# Editing a minibinder against the collagen X C1q domain

The target is the C1q domain of the bovine collagen alpha-1(X) chain. The site is a face of beta strands and adjoining loops, offering aromatic side chains, exposed backbone and an acidic patch to a two-helix, 64-residue binder.

Target sequence: TGMPVSAFTVILSKAYPAIGTPIPFDKILYNKQQHYDPRTGIFTCKIPGIYYFSYHIHVKGTHAWVGLYKNGTPVMYTYDEYIKGYLDQASGSAVIDLTENDQVWLQLPNAGSNGLYSPEYVHSSFSGFLVAPM

Starting binder: NLLLKMALIEVIKTLRKNRAKGIAFVKRYAKDESKDSIASRKLVRQLIPQWEQQIKDTIAEVNQ

The predicted pose of the binder on its target:
């Protein structure tokens, strides 16, 4: 009965977010424990354990390079091609060990590949959940 | 732990897909001489071995 829960699914409501900083996925589908902060775009670990993260991005206008960061260090990259006239989707996922107060976020590292598309009716999303506590 | 193994298998699938897309991208634009294309292919060529190593490591984790 005392099984801990930490989970979120968040959606980006505005395309082409700023590069070089955490992307603030501002529209909440699920965030009841409030371990994800939609203002900063940062998930903060409150329950040490093994976590699964996934993200699904849409690509338009230029190629997209997205990184999943832990405490400022990129741990996973996704890169996807923009083809003119097409809207494409790419994804990434990772299983990561976290300790209390570790921070995880998505970031666009490079202005030249910043084609992350997510207007109101085409959603790019970020999710995570605790697989097993330590 | 079944949930952990399911999550690791999903990670392998996404890494393989990203690797396949990266390889196709470098090949599709191999003769494009624009500065943006040259820079993008250089980046993706650096990412492919990273994805390959991550696939190998994740398979090893599933098999423990």
């Amino acid at each position: 009965t005392g099984m801990p829960v930490s989970a979120f699914t968040v959606i980006l409501s505005k395309a082409y977010p700023a590069i070089g900083t955490p992307i603030p996925f501002d529209k909440i589908l699920y965030n009841k424990q409030q371990h994800y902060d939609p203002r900063t775009g940062i998930f903060t670990c409150k329950i040490p354990g093994i976590y699964y993260f996934s993200y699904h991005i849409h690509v338009k206008g230029t190629h997209a390079w997205v990184g999943l960061y832990k405490n400022g260090t990129p741990v996973m990259y996704t890169y996807d091609e923009y083809i003119k006239g097409y809207l494409d989707q790419a994804s990434g996922s990772a299983v990561i060990d976290l300790t209390e107060n570790d921070q995880v976020w998505l970031q666009l590292p490079n202005a030249g590949s910043n084609g992350l598309y997510s207007p109101e009716y085409v959603h790019s999303s970020f999710s995570g959940f605790l697989v097993a506590p330590m | 732990n079944l949930l952990l193994k399911m999550a690791l298998i999903e990670v392998i699938k996404t890494l393989r897909k990203n690797r396949a897309k990266g390889i196709a991208f470098v090949k599709r634009y191999a003769k494009d001489e624009s500065k943006d294309s040259i820079a993008s292919r250089k980046l993706v060529r650096q990412l492919i071995p990273q994805w390959e190593q991550q696939i190998k490591d994740t398979i090893a984790e599933v098999n423990q």

All structures and outcomes here are computed predictions, with no experimental check behind them. Each mutant is made from the baseline, the best design so far, and compared with it.

## F25A

Q: How is binding affected by F25A?

A: It isn't, really, in the prediction, and the baseline stays. On binder helix 1, F25 rests against target H63, Y79 and E81, whereas alanine only grazes E81. Binder R28 and Y29 lose their polar links to target E81, but a new hydrogen bond from binder D36 to target H63 may compensate.

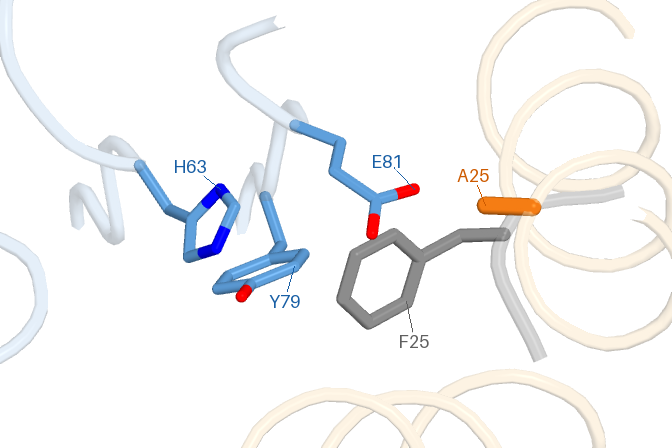
F25A, with the old side chain gray, the new one orange, and target H63, Y79 and E81 blue. These views use one predicted model apiece and draw its polar contacts as dashes; only those that persist from model to model count as bonds in the text.

## V11N and L43A

Q: Are V11N and L43A a help, a hindrance, or neither?

A: Probably a hindrance to predicted binding, so neither is kept. Binder V11 nestles against target Y52, S93 and A94; asparagine trades the Y52 contact for a hydrogen bond to the S93 backbone. On helix 2, alanine 43 keeps target W65 but loses Y79. Either loss of nonpolar packing could matter.

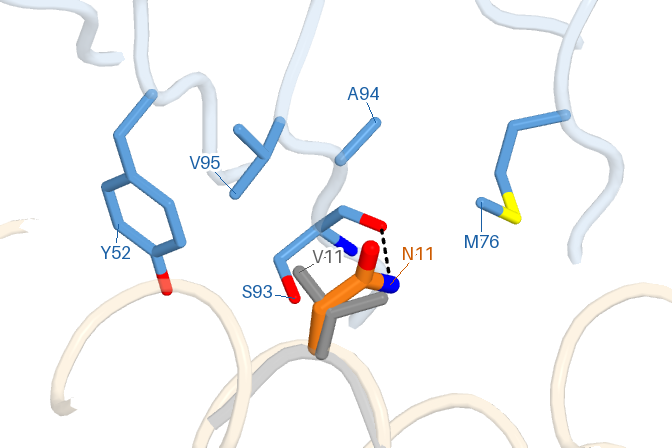
V11N beside target Y52, S93 and A94.

## F25M and W51Q

Q: Do F25M and W51Q weaken the interaction?

A: Yes, the modelled interaction weakens, and the baseline stands. Binder W51, on helix 2, hydrogen-bonds to the backbone of target Y77, while glutamine finds no lasting partner. Methionine 25 retains only target E81. Since F25A is tolerated, W51Q is the likelier cause, though it is not isolated here.

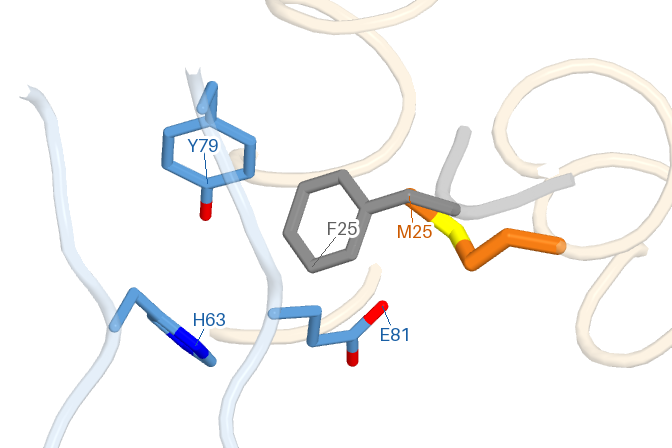
F25M beside target H63, Y79 and E81.

## N18H

Q: How does N18H alter the way the binder recognises the target?

A: Predicted recognition improves slightly, and N18H enters the baseline. Like asparagine, histidine at this helix 1 position hydrogen-bonds to target T78 and the S91 backbone. Its ring also lies against T78, which may explain the small gain.

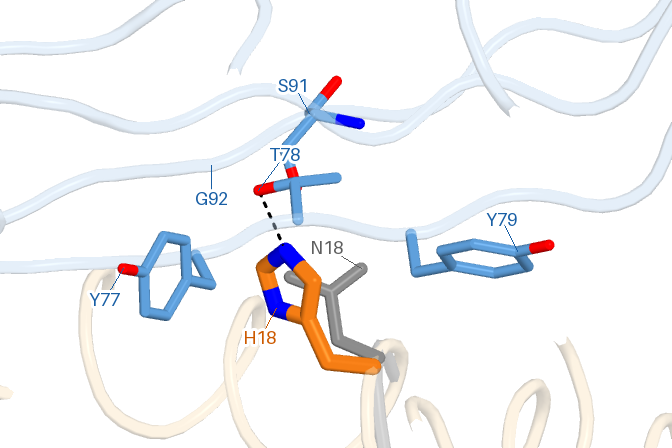
N18H beside target T78 and S91.

## H18N and S40R

Q: Would H18N with S40R be a step backward?

A: No, it is a predicted step forward and becomes the baseline. Binder S40, on helix 2, hydrogen-bonds to target Y79; the longer arginine reaches the target's loops, lying against H63 and bonding to the G112 backbone. Asparagine 18 loses the hydrogen bond to target T78. Because H18N restores the original residue, the gain over the start belongs to S40R.

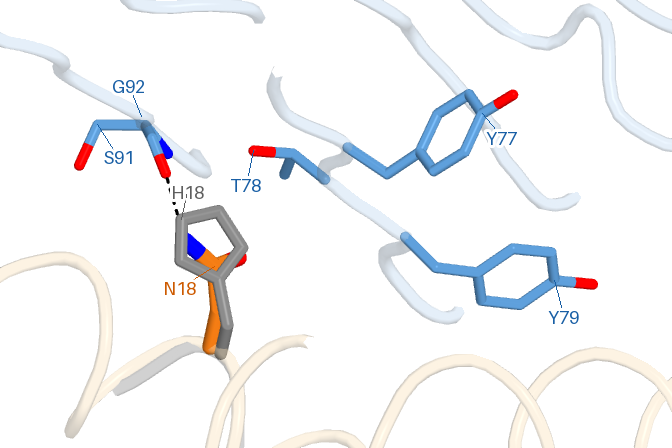
H18N beside target T78 and S91.

## W51I

Q: Does W51I sacrifice binding strength?

A: Yes, a great deal of predicted strength, and the edit is dropped. Isoleucine lacks tryptophan's ring NH, so it cannot bond to the backbone of target Y77, and it makes no stable contact instead. Binder L15 also loses target M76, suggesting that tryptophan helps seat both helices.

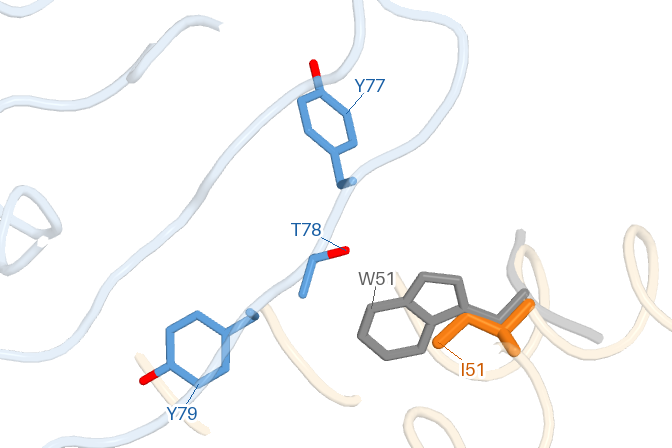
W51I beside target Y77, T78 and Y79.

## V11Y and N18L

Q: How is binding affected by V11Y and N18L?

A: Very negatively, as computed, so the baseline stays. The binder cannot be placed reliably, leaving its new contacts unknown. Tyrosine may be too large for valine's place beside target Y52, and leucine cannot reproduce asparagine's hydrogen bond to the target S91 backbone.

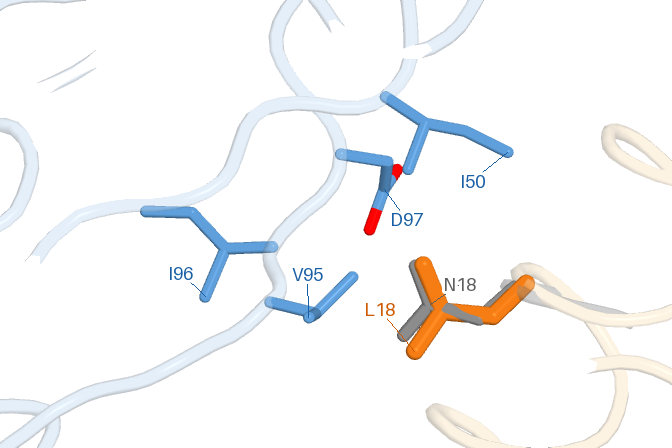
N18L, with the old binder overlaid on the new pose, beside target I50, V95, I96 and D97.

## V11L and W51I

Q: What is the verdict on V11L with W51I: help, hindrance, or neither?

A: A large predicted hindrance, and neither is kept. Leucine 11 holds target S93 but loses Y52 and A94, while isoleucine again forfeits the bond to target Y77. W51I is very costly alone, so leucine's share is unclear.

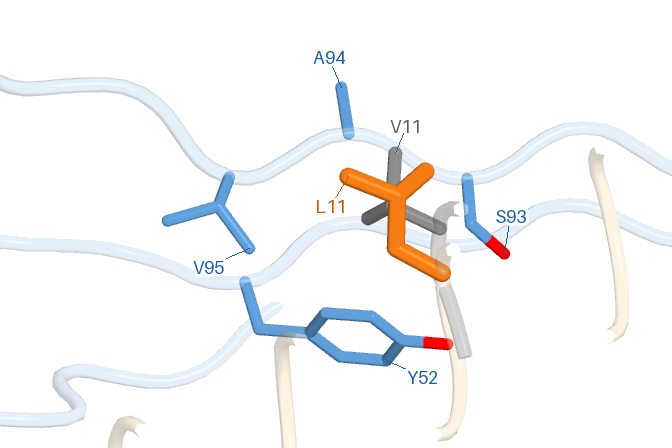
V11L beside target Y52, S93 and A94.

## L43M and V44F

Q: Do L43M and V44F weaken the interaction?

A: Yes, the predicted interaction is far weaker, and both are dropped. These helix 2 positions keep their target partners, W65 and Y79 for 43 and Y79 for 44, so their own contacts do not explain it. Binder L15, N18 and F25 each lose a packing contact, hinting that added bulk shifts helix 1.

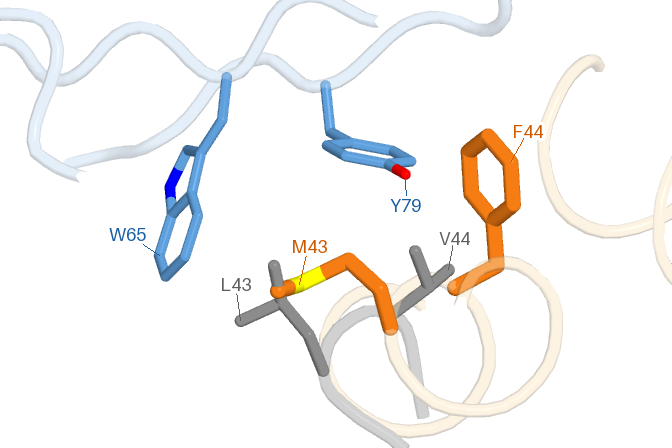
L43M and V44F beside target W65 and Y79.

## L3Y and V11Y

Q: How do L3Y and V11Y alter recognition of the target?

A: Modelled recognition worsens sharply, and the baseline stands. Binder L3 normally lies on target F129 and V131, with V11 beside target Y52, but this mutant has no trustworthy placement. Both mutants carrying V11Y behave this way, suggesting crowding at 11 without isolating it.

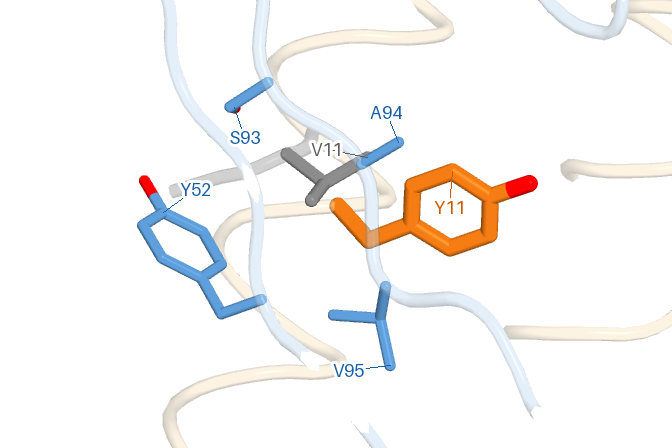
V11Y beside target Y52, S93 and A94.

## R40L

Q: Would R40L be a step backward?

A: Yes, predicted binding worsens greatly, so arginine stays. Leucine only skims target H63, Y79 and S113 and cannot bond to the G112 backbone. Binder L43 also loses target Y79. These loops appear to suit a long side chain with a hydrogen-bonding tip.

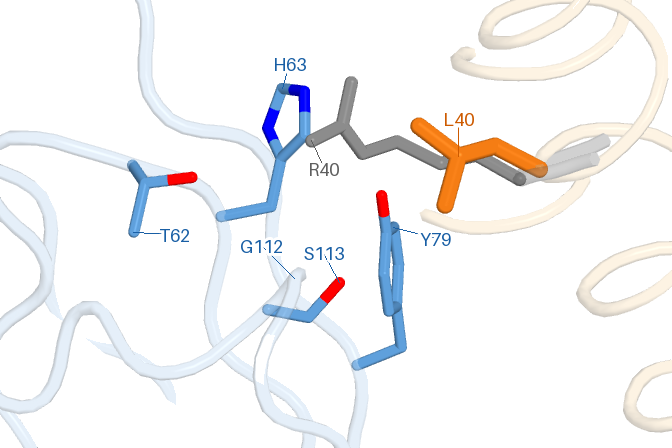
R40L beside target H63, Y79, G112 and S113.

## L43W and Q54L

Q: Do L43W and Q54L sacrifice binding strength?

A: No, computed strength is about the same, and the baseline is unchanged. Tryptophan 43 keeps target W65 and exchanges Y79 for N110. Leucine 54 gives up glutamine's bond to the target V75 backbone and most contact with M76. The edits may each be mild, or may cancel.

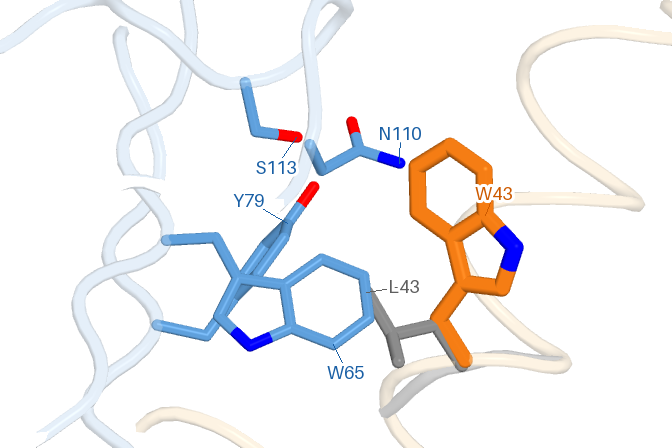
L43W beside target W65, Y79 and N110.

## A7Y and V11L

Q: How is binding affected by A7Y and V11L?

A: Negatively, in the prediction, and neither is kept. Tyrosine 7 adds target F129 and V131 to alanine's Y52 contact, while leucine 11 exchanges target Y52 for V95. Binder E10 loses target Y52, and binder T14 a hydrogen bond to target S93. Larger side chains may disturb helix 1's close fit.

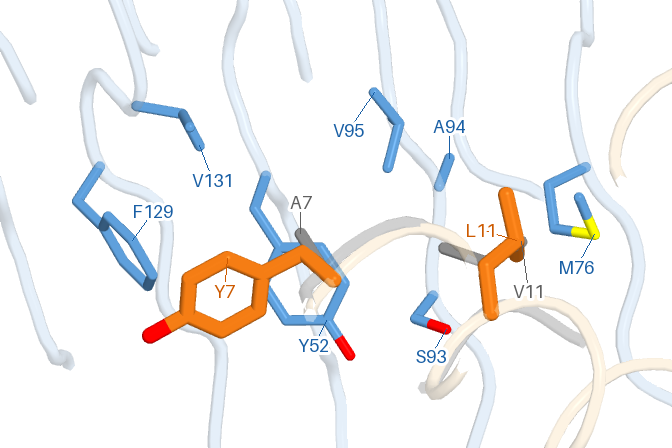
A7Y and V11L beside target Y52, V95, F129 and V131.

## T14N

Q: Is T14N a help, a hindrance, or neither?

A: Neither, really, as modelled, so threonine stays. Asparagine preserves both the contact with target G92 and a hydrogen bond to S93, and also touches S91. One small polar residue seems able to replace another here.

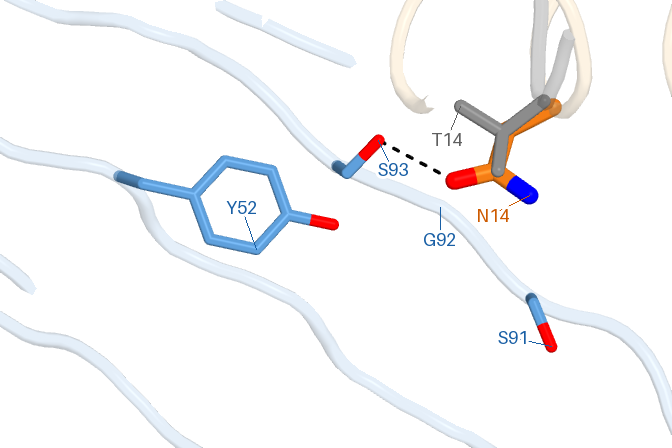
T14N beside target S91, G92 and S93.

## T14L and V44T

Q: Do T14L and V44T weaken the interaction?

A: Yes, the computed interaction weakens greatly, and both are dropped. Leucine 14 covers target S91, G92 and S93 but cannot make threonine's hydrogen bond. Threonine 44, more polar than valine, leaves target Y79 and scarcely reaches W65. Binder R28's salt bridge to target E81 also disappears. Either edit could be responsible.

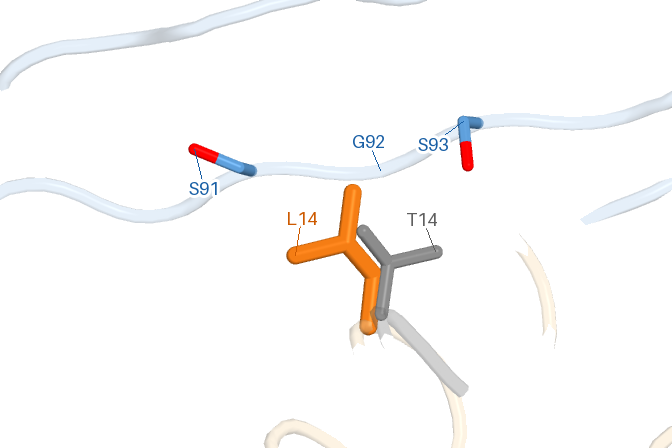
T14L beside target S91, G92 and S93.

## L4D and V11Q

Q: How do L4D and V11Q alter recognition?

A: Predicted recognition worsens, and the baseline stands. Binder L4 covers target I50 and V131, a nonpolar patch that charged aspartate hardly engages. Glutamine 11 gains target M76 and a bond to the V95 backbone but leaves Y52 and S93. The new bond may not repay the lost packing.

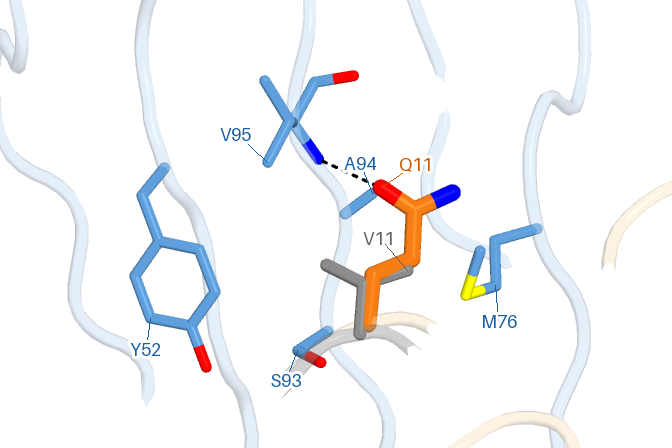
V11Q beside target Y52, M76, A94 and V95.

## Y29H and Q50M

Q: Would Y29H with Q50M be a step backward?

A: No, it is a predicted step forward, and both enter the baseline. Histidine 29 keeps tyrosine's hydrogen bond and packing with target E81. On helix 2, methionine 50 settles against target Y77, which glutamine only brushes, and binder R40 gains a bond to target Y79. Methionine on an aromatic ring is a plausible benefit, though neither edit is tested alone.

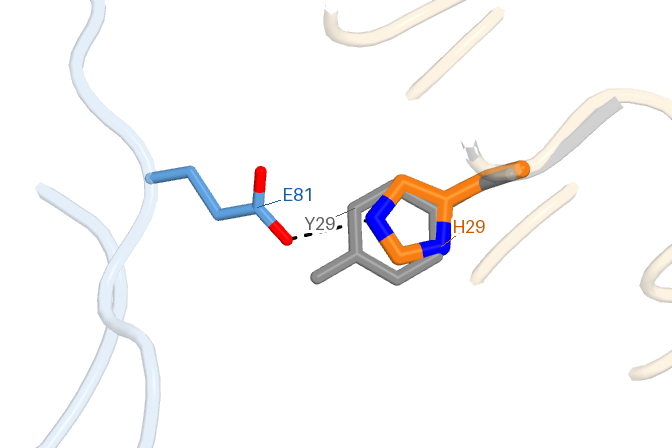
Y29H beside target E81.

## L47Y

Q: Does L47Y sacrifice binding strength?

A: Yes, predicted strength falls steeply, so leucine stays. Tyrosine keeps leucine's contact with target Y77 and adds packing and a hydrogen bond to W65. However, binder M50 and W51 both stop packing against target Y77. The larger ring seems to gain its contacts at its neighbours' expense.

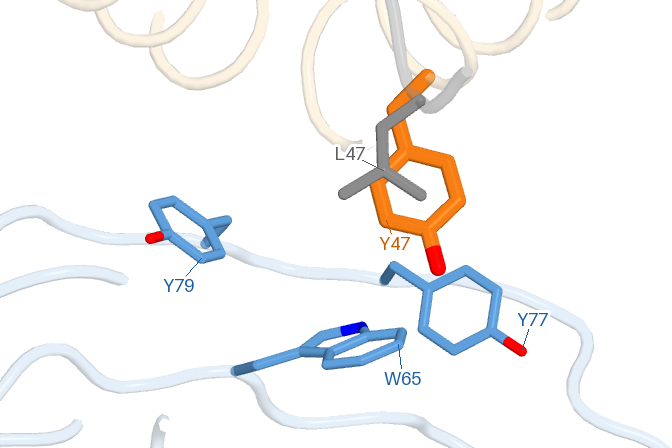
L47Y beside target W65, Y77 and Y79.

## R28H and W51Y

Q: How is binding affected by R28H and W51Y?

A: Negatively, as modelled, and neither is kept. Histidine 28, shorter and mostly uncharged, loses arginine's salt bridge to target E81. Tyrosine 51 retains the bond to the target Y77 backbone but not tryptophan's packing there. Both losses may contribute.

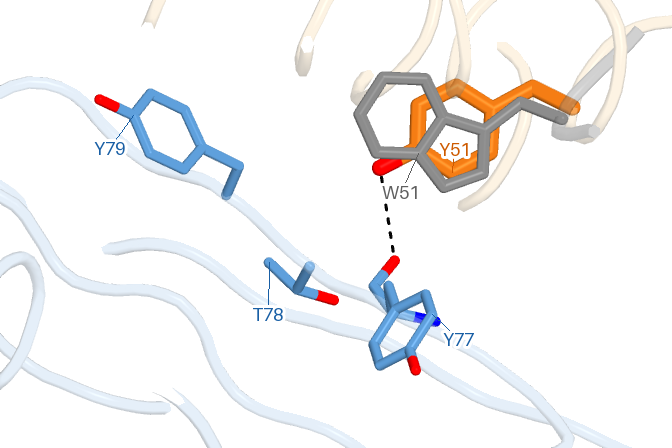
W51Y beside target Y77, T78 and Y79.

## The design with Y29H, S40R and Q50M

The best design overall carries these three edits and is predicted to bind far better than the start, with a confidently modelled interface.

Final binder: NLLLKMALIEVIKTLRKNRAKGIAFVKRHAKDESKDSIARRKLVRQLIPMWEQQIKDTIAEVNQ

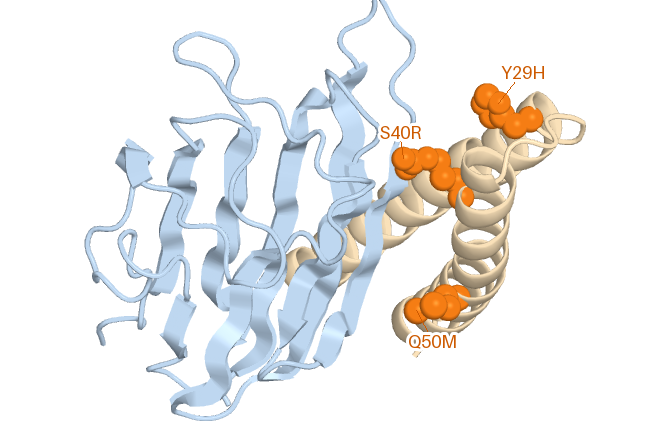
The final complex, with the target pale blue, the binder pale orange and the changed side chains as orange spheres.

## What this target wants from a binder

Early in helix 1, the predictions favor nonpolar side chains at 3, 4, 7, 8 and 11, facing the region around target Y52, V95 and V131. Compact valine appears to suit 11, although it is only ever replaced alongside another edit. Further along, they favor hydrogen bonding to the target's strands: threonine or asparagine at 14, and asparagine or histidine at 18. Binder K21 and R28 meet acidic target D80, D88 and E81, while the ring at binder position 25 seems dispensable.

On helix 2, the predictions favor arginine at 40 to reach the target's loops, and leucine 47, methionine 50 and tryptophan 51 around target Y77, with tryptophan supplying both packing and a bond to the backbone.

The clearest edits to avoid are R40L and W51I, which remove hydrogen bonds to the target backbone, and L47Y, which disturbs neighbouring packing. Paired edits also caution against charge at 4, leucine at 14, and bulkier or more polar residues at 11 and 44.